Designing a minibinder against alpha-ribazole phosphatase

The starting design was a 65-residue minibinder with two helices, set against alpha-ribazole phosphatase from Bacteroidota. All structures and effects described here came from a predictive model and may not match real binding.

Target sequence: MNLTLIRHTSVDVERGVCYGQTDVALSSSFHTEAAQVADKLRSRTFDRIYSSPLSRCLRLADYCGYPDAITDPRLMEMNFGAWEMKKFDEITDPRLQYWFDDYMNVAPTAGESAMQQRRRFIDFTESLRRSLPSSASVAAFTHGGILVHALNAFSGKNYDELFRAVPPYGSVIEVNI

Starting binder: QNQYDPNEPSVTIEERKEIKAELDKILEERLAAAGGEGAKKVIAEYMKPLKILNKLFLNYISRAI

Modelled complex:
């Protein structure tokens, strides 16, 4: 089954701020970036279209011609819990040090770990395989964290390789699930 | 925010693990030698490079988040 994943466009958030699942504003460059994404998708057809429920994904999906994209919370960015909208340099939570030591398995306070995010994305892909023919083509508007997990799980890339070359804002990638 | 910049200093997951293990080994040795007095100073000398290491790791991981 073909899964096309689209990373939302640039956001209006100061560098070093953890925003996670907070519904932050898009950059003023949205129209320009979204037009480039729409151009990448122009020749493609999809049997089903999903989106993260966060507005930065829904607005891009709407711009690309998919105002009726099915929302699924399993497509959301990692939940940073009590750390959201703080600069990492300003977080005094003792748990931050444990998170630095093992960010894949340690959850931020009231949040989720990277591995918990990966698990919900994999569950989403399994639900697609149960509900659609193996020949189906699916699109999902989502976030950078989900693209990294998808490339790890379905393209054989390790996390260090992926973090060296993360797909930028407005990227379109394809995986076979 | 999500663009890879090769000029931005960073450390990978594996590099952080290795450097952190060296810092922890040094801390353990110096705490044992300090005999309880001066432990505050030894911890302060450990926390400075640890803070720098965590910043370099954030520069790496924040590319995706």
């Amino acid at each position: 089954m073909n899964l096309t994943l689209i990373r939302h466009t640039s956001v209006d958030v100061e560098r070093g701020v953890c925003y996670g699942q907070t519904d932050v504003a898009l950059s003023s460059s949205f129209h320009t970036e979204a037009a480039q994404v729409a151009d990448k998708l122009r020749s493609r057809t999809f049997d089903r279209i999903y989106s993260s429920p966060l507005s930065r994904c829904l607005r891009l999906a709407d711009y690309c011609g998919y105002p009726d994209a099915i929302t699924d919370p399993r497509l959301m960015e990692m939940n940073f819990g009590a750390w959201e909208m703080k600069k990492f340099d300003e977080i005094t939570d003792p748990r931050l040090q444990y998170w630095f030591d093992d960010y894949m398995n340690v959850a931020p306070t009231a949040g989720e770990s990277a591995m918990q995010q990966r698990r919900r994305f994999i569950d989403f892909t399994e639900s697609l395989r149960r509900s659609l023919p193996s020949s189906a083509s699916v699109a999902a508007f989502t976030h950078g964290g989900i693209l990294v997990h998808a490339l790890n799980a379905f393209s054989g890339k390790n996390y260090d390789e992926l973090f060296r070359a993360v797909p930028p804002y407005g990227s379109v990638i394809e995986v076979n699930i | 925010q999500n663009q890879y910049d090769p000029n931005e200093p960073s450390v990978t997951i594996e590099e952080r693990k290795e450097i952190k293990a060296e810092l922890d080994k040094i801390l353990e040795e110096r705490l044992a030698a300090a005999g309880g007095e001066g432990a505050k100073k030894v911890i302060a000398e450990y926390m400075k490079p640890l803070k720098i290491l965590n910043k370099l790791f954030l520069n790496y991981i924040s590319r995706a988040i």

The binder's second helix lay across the target's aromatic residues Phe88, Trp99, Phe100, Tyr103 and Phe163, with the terminal binder residue, Ile65, against target Phe80. The first helix met target Asp101 and Asp160, while the N-terminal loop reached target Arg15 and Pro168. Every mutation below was made in the binder, and each mutant was compared with the best design so far, called the parent.

1. L58H/Y60V/A64I left predicted affinity about the same, and the parent stayed. In the second helix, His58 kept target Phe88 but lost Trp99 and Phe100, and Val60 gave up the tyrosine's hydrogen bonds to target Asp160. Binder Ile64 added packing against target Gly144 and Val148, while its backbone hydrogen bond moved from Gly145 to Arg7. Gains and losses may have cancelled.

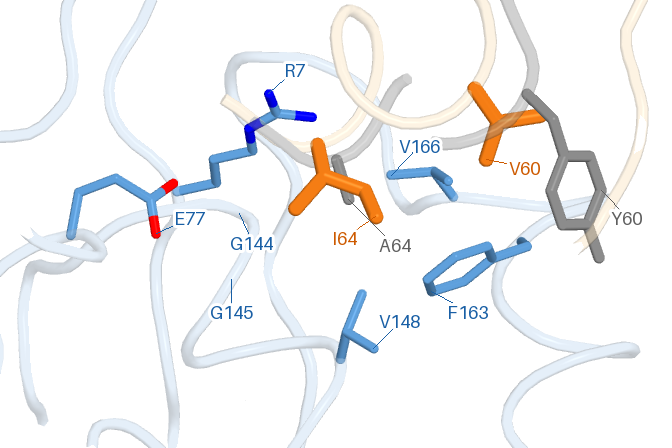
A64I and Y60V near target Gly145, Val148 and Phe163, with old side chains in gray, new ones in orange and target residues in blue. These views use one predicted model apiece and draw its polar contacts as dashes; the description keeps to bonds found in a majority of the models.

2. With K20M/L50Y, predicted affinity fell. Binder Lys20, in the first helix, had formed a salt bridge with target Asp101, which methionine cannot do, and binder Leu50 had only grazed target Gln97. The mutant could not be placed reliably on the target, so the cause remained uncertain. It was dropped.

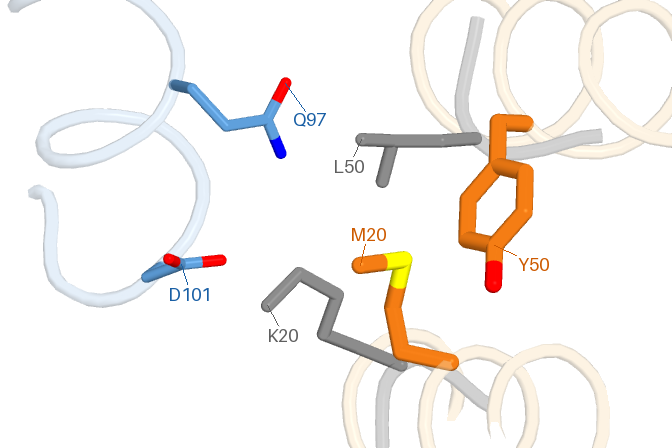
K20M and L50Y with target Gln97 and Asp101.

3. R16K/I65F was expected to be a much stronger binder and became the parent. Binder Phe65 kept the isoleucine's contact with target Phe80, added Trp99 and made a backbone hydrogen bond to Tyr19. Binder Lys16 hydrogen-bonded to the backbone of target Phe100 and Asp101, without the arginine's packing or salt bridge. A ring at the terminus plausibly suited its aromatic neighbours, though the two mutations were not tested separately.

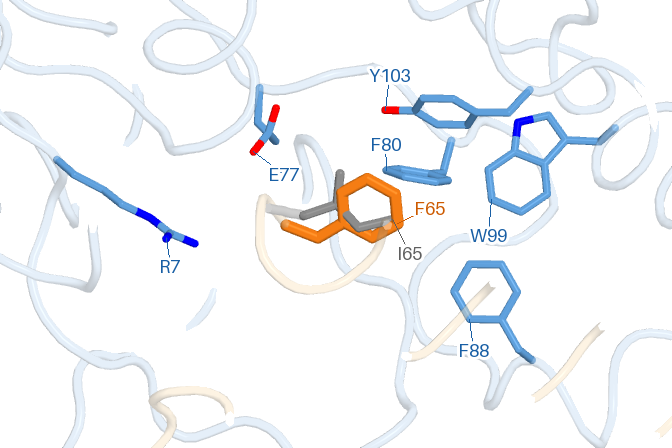
I65F among target Phe80, Phe88, Trp99 and Tyr103.

4. The predicted effect of Q3F/E8Q/R63W was strongly negative, so it was discarded. In the binder's N-terminal loop, Phe3 left target Pro168 and Tyr169 for Arg15, Gly16 and Phe88, and neutral Gln8 lost the salt bridge to target Arg15. Binder Trp63 still touched target Val166 but lacked the arginine's hydrogen bonds to the backbone of Phe163 and Arg164. Any of these polar losses could have mattered.

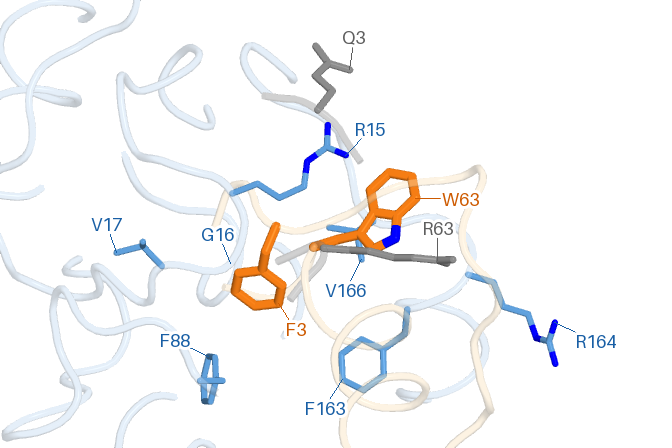
R63W and Q3F with target Arg15, Phe88, Phe163, Arg164 and Val166.

5. Predicted affinity fell sharply with K16E/R63G, and the parent was kept. Binder Glu16 replaced a hydrogen bond donor with a negative charge beside target Asp101, a likely repulsion. Binder Gly63 retained a backbone hydrogen bond to target Arg7 but had no side chain to reach Phe163, Arg164 or Val166. Glycine also tends to loosen helices.

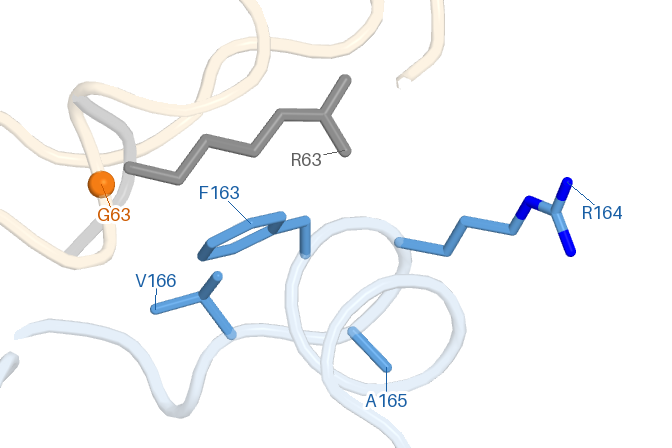
R63G beside target Phe163, Arg164 and Val166.

6. For S10Y/M47Q, predicted affinity was higher, and both mutations were carried forward. Binder Ser10, in the loop, had made no lasting contact, and Tyr10 only brushed target Arg164. Position 47, in the binder's second helix, had no persistent target contact before or after. The contacts did little to explain the gain.

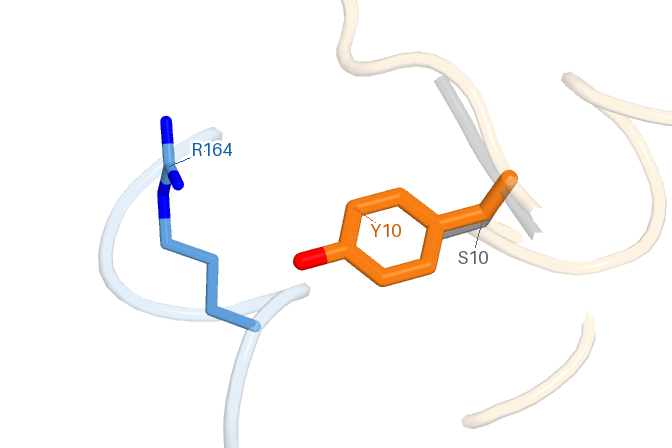
S10Y near target Arg164.

7. I61L/R63K was expected to be a far weaker binder and was set aside. Binder Leu61 touched the same target residues as the isoleucine: Trp99, Tyr103 and Phe163. Binder Lys63 preserved the positive charge but lost the hydrogen bonds to the backbone of target Phe163 and Arg164. This suggested a role for arginine's broad guanidinium group beyond charge, although the altered shape at position 61 may also have counted.

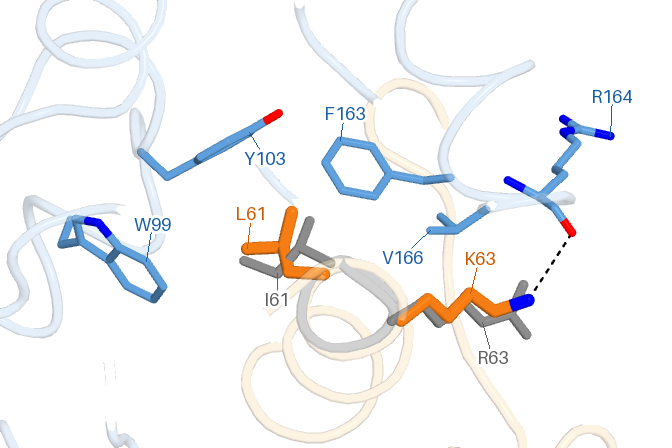
R63K and I61L with target Trp99, Tyr103, Phe163 and Arg164.

8. I13P/I61L had a large negative predicted effect and was not kept. Binder Ile13, early in the first helix, had packed against target Tyr103, Tyr159, Asp160 and Phe163, with a backbone hydrogen bond to Asp160. Proline, which has no backbone NH to donate, was left with only a marginal touch on that aspartate. Binder Leu61 this time also lost target Phe163.

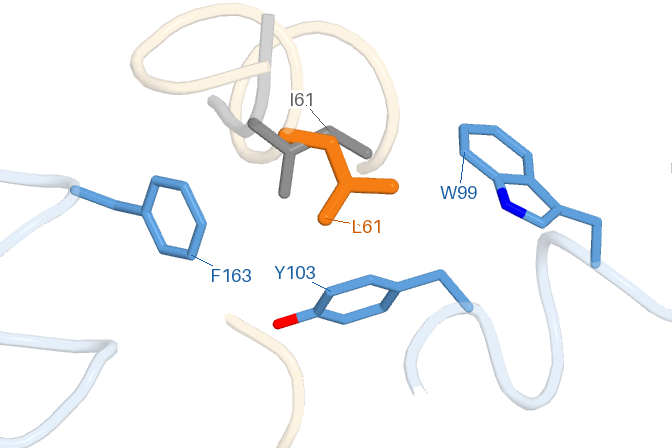
I61L beside target Trp99, Tyr103 and Phe163.

9. Under N54M/F65H, predicted affinity was much lower, leaving the parent in place. Binder Met54 packed on target Leu96 and Phe100 but lost the asparagine's hydrogen bond to Gln97. Binder His65 gained hydrogen bonds to target Glu77 and Tyr103 while losing Trp99. Polar groups in a hydrophobic site must shed water, and the new bonds may not have repaid that cost.

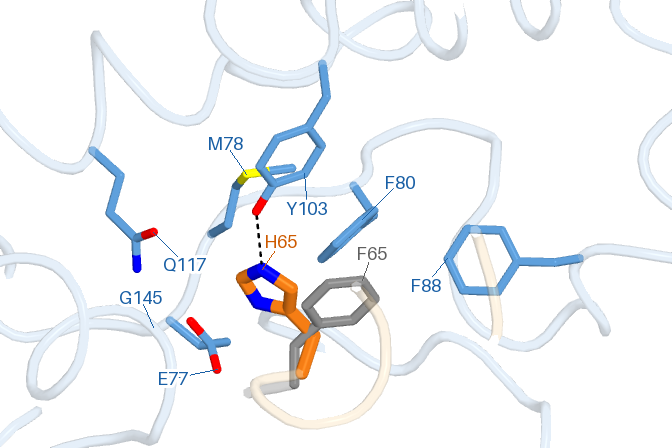
F65H among target Glu77, Met78, Phe80 and Tyr103.

10. Y4H/I61F/A64L lowered predicted affinity and was rejected. Binder position 4 made only glancing contacts with either residue. Binder Phe61 added target Phe80, and binder Leu64 added Val148 but lost the backbone hydrogen bond to Gly145. Nearby, binder Phe65 came off target Trp99. Enlarging both helix residues may have crowded this end of the interface.

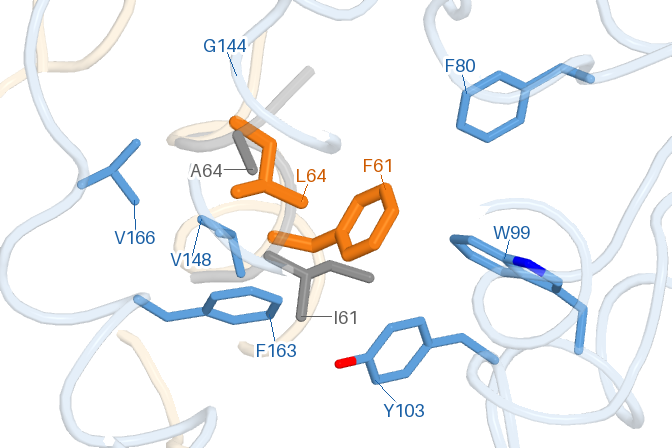
A64L and I61F with target Phe80, Trp99, Val148 and Phe163.

11. The mutant N54F/L58F was expected to bind more weakly, so the parent remained. Binder Phe54 packed against target Gln97 without hydrogen bonding to it, and binder Phe58 reached target Trp83, Ile91 and Trp99 while leaving Phe100. The whole binder shifted, and its Lys20 lost the salt bridge to target Asp101. The larger rings seemed to win their packing at the expense of the first helix's polar contacts.

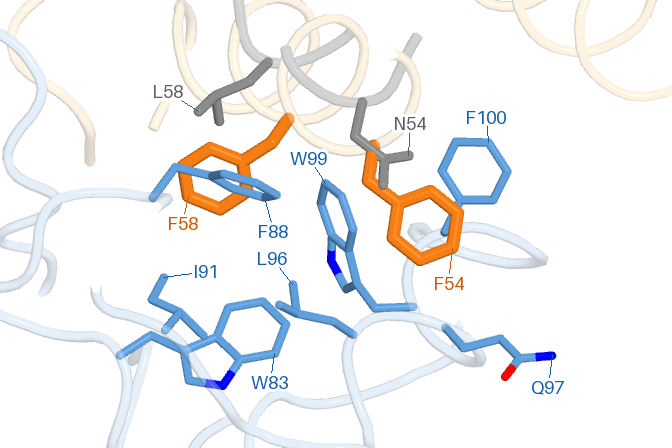
L58F and N54F among target Trp83, Phe88, Ile91, Gln97 and Phe100.

12. Predicted affinity rose with K16Y/F57L/Y60L, which became the new parent. Binder Tyr16 exchanged the lysine's bonds to the target backbone for packing on Phe100 and a hydrogen bond to Gln97. Binder Leu57 lay against target Phe100, whereas the phenylalanine had touched Tyr103. Binder Leu60 kept target Phe163 and Arg164 but released Asp160. Better packing around target Phe100 was a possible reason, and the old tyrosine's bonds to Asp160 appeared dispensable.

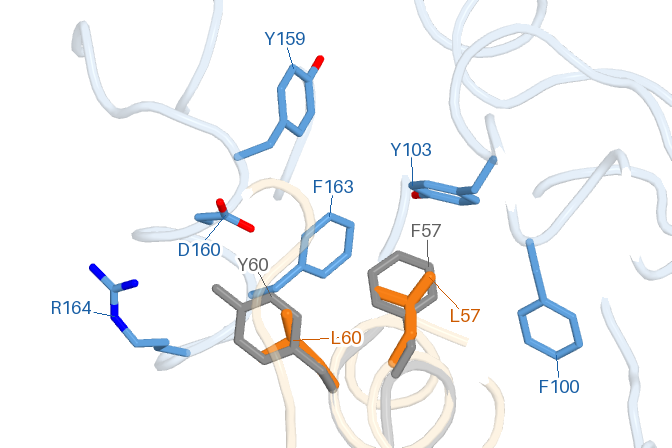
Y60L and F57L with target Phe100, Tyr103, Asp160 and Phe163.

13. E8K/I13Y/N54H brought a steep fall in predicted affinity and was discarded. Binder Lys8 turned the salt bridge with target Arg15 into a meeting of like charges. Binder Tyr13 gained target Asp101 but lost Phe163, and binder His54 no longer hydrogen-bonded to target Gln97. Each position had already been changed in another mutant with lower predicted affinity, and blame could not be narrowed further.

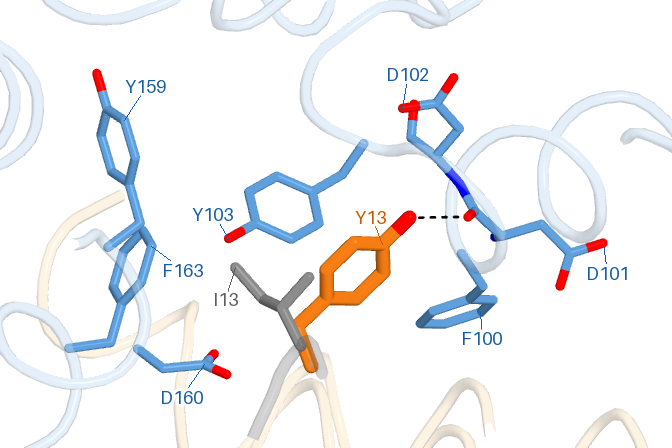
I13Y near target Asp101, Tyr103, Asp160 and Phe163.

14. The predicted effect of Y10F/L57Y was negative, and the parent stood. Binder Phe10 still packed on target Arg164, and binder Tyr57 on Phe100. However, binder Ile61, a helical turn from position 57, lost target Tyr103 and Phe163. The bulkier tyrosine may have displaced it, though removing the hydroxyl at position 10 could also have contributed.

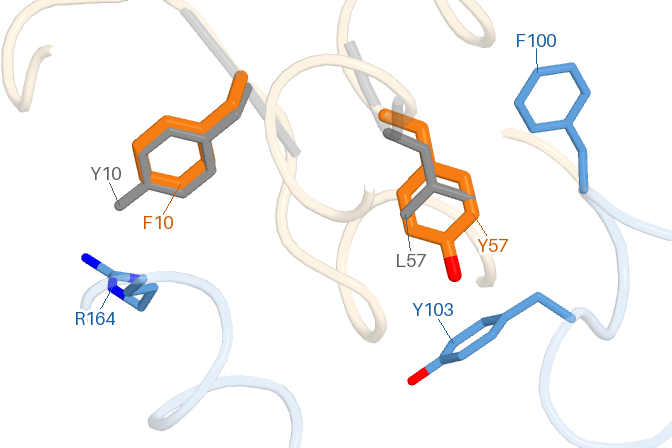
L57Y and Y10F with target Phe100, Tyr103 and Arg164.

15. With L58R/L60D, predicted affinity was far lower, and the mutant was dropped. Binder Arg58 kept target Phe88 and traded Trp99 for Phe100. Binder Asp60 lost target Arg164 and scarcely reached Phe163. Both positions had tolerated other uncharged residues, so placing charges against this hydrophobic surface was the likely problem.

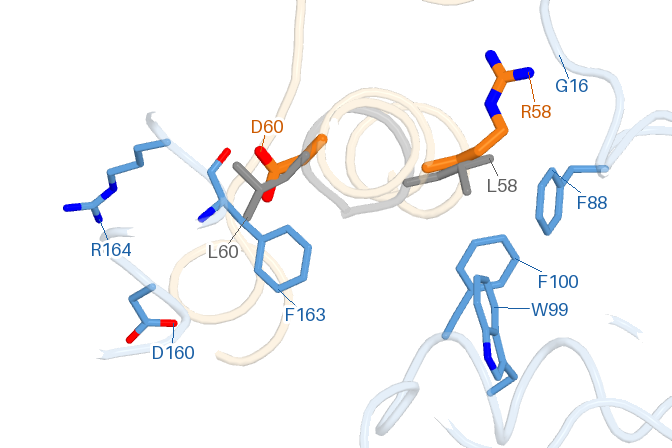
L58R and L60D with target Phe88, Trp99, Phe100, Phe163 and Arg164.

The best design was mutant 12, which carried S10Y/R16Y/M47Q/F57L/Y60L/I65F relative to the start. Its interface was modelled with confidence, and its predicted affinity was far higher than that of the starting design.

Final binder: QNQYDPNEPYVTIEEYKEIKAELDKILEERLAAAGGEGAKKVIAEYQKPLKILNKLLLNLISRAF

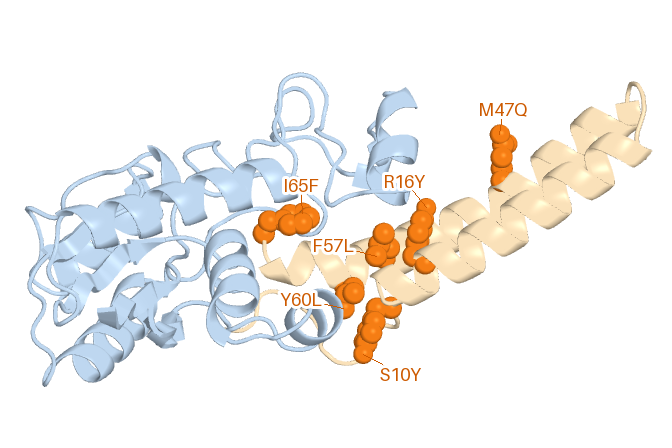
The final complex, with the target in pale blue, the binder in pale orange and side chains that differ from the start as orange spheres.

Because mutations always came in groups, preferences at single positions remained inferences. The predictions favored a hydrophobic binder face of moderate bulk against the target's aromatic residues: leucine at 57, 58 and 60, isoleucine at 13 and 61, and a small residue at 64. Rings suited binder position 65, where phenylalanine met target Phe80, Phe88 and Trp99, and positions 16 and 10, where tyrosines lay on target Phe100 and Arg164.

Around this core, the predictions favored keeping the binder's polar contacts: Arg63 to the backbone of target Phe163 and Arg164, Asn54 to target Gln97, Glu8 to target Arg15 and Lys20 to target Asp101. They disfavored like charges beside target Arg15 or Asp101, charged residues at binder positions 58 and 60, proline at 13, and added bulk at 54, 58 or 61, even when it reached new parts of the target.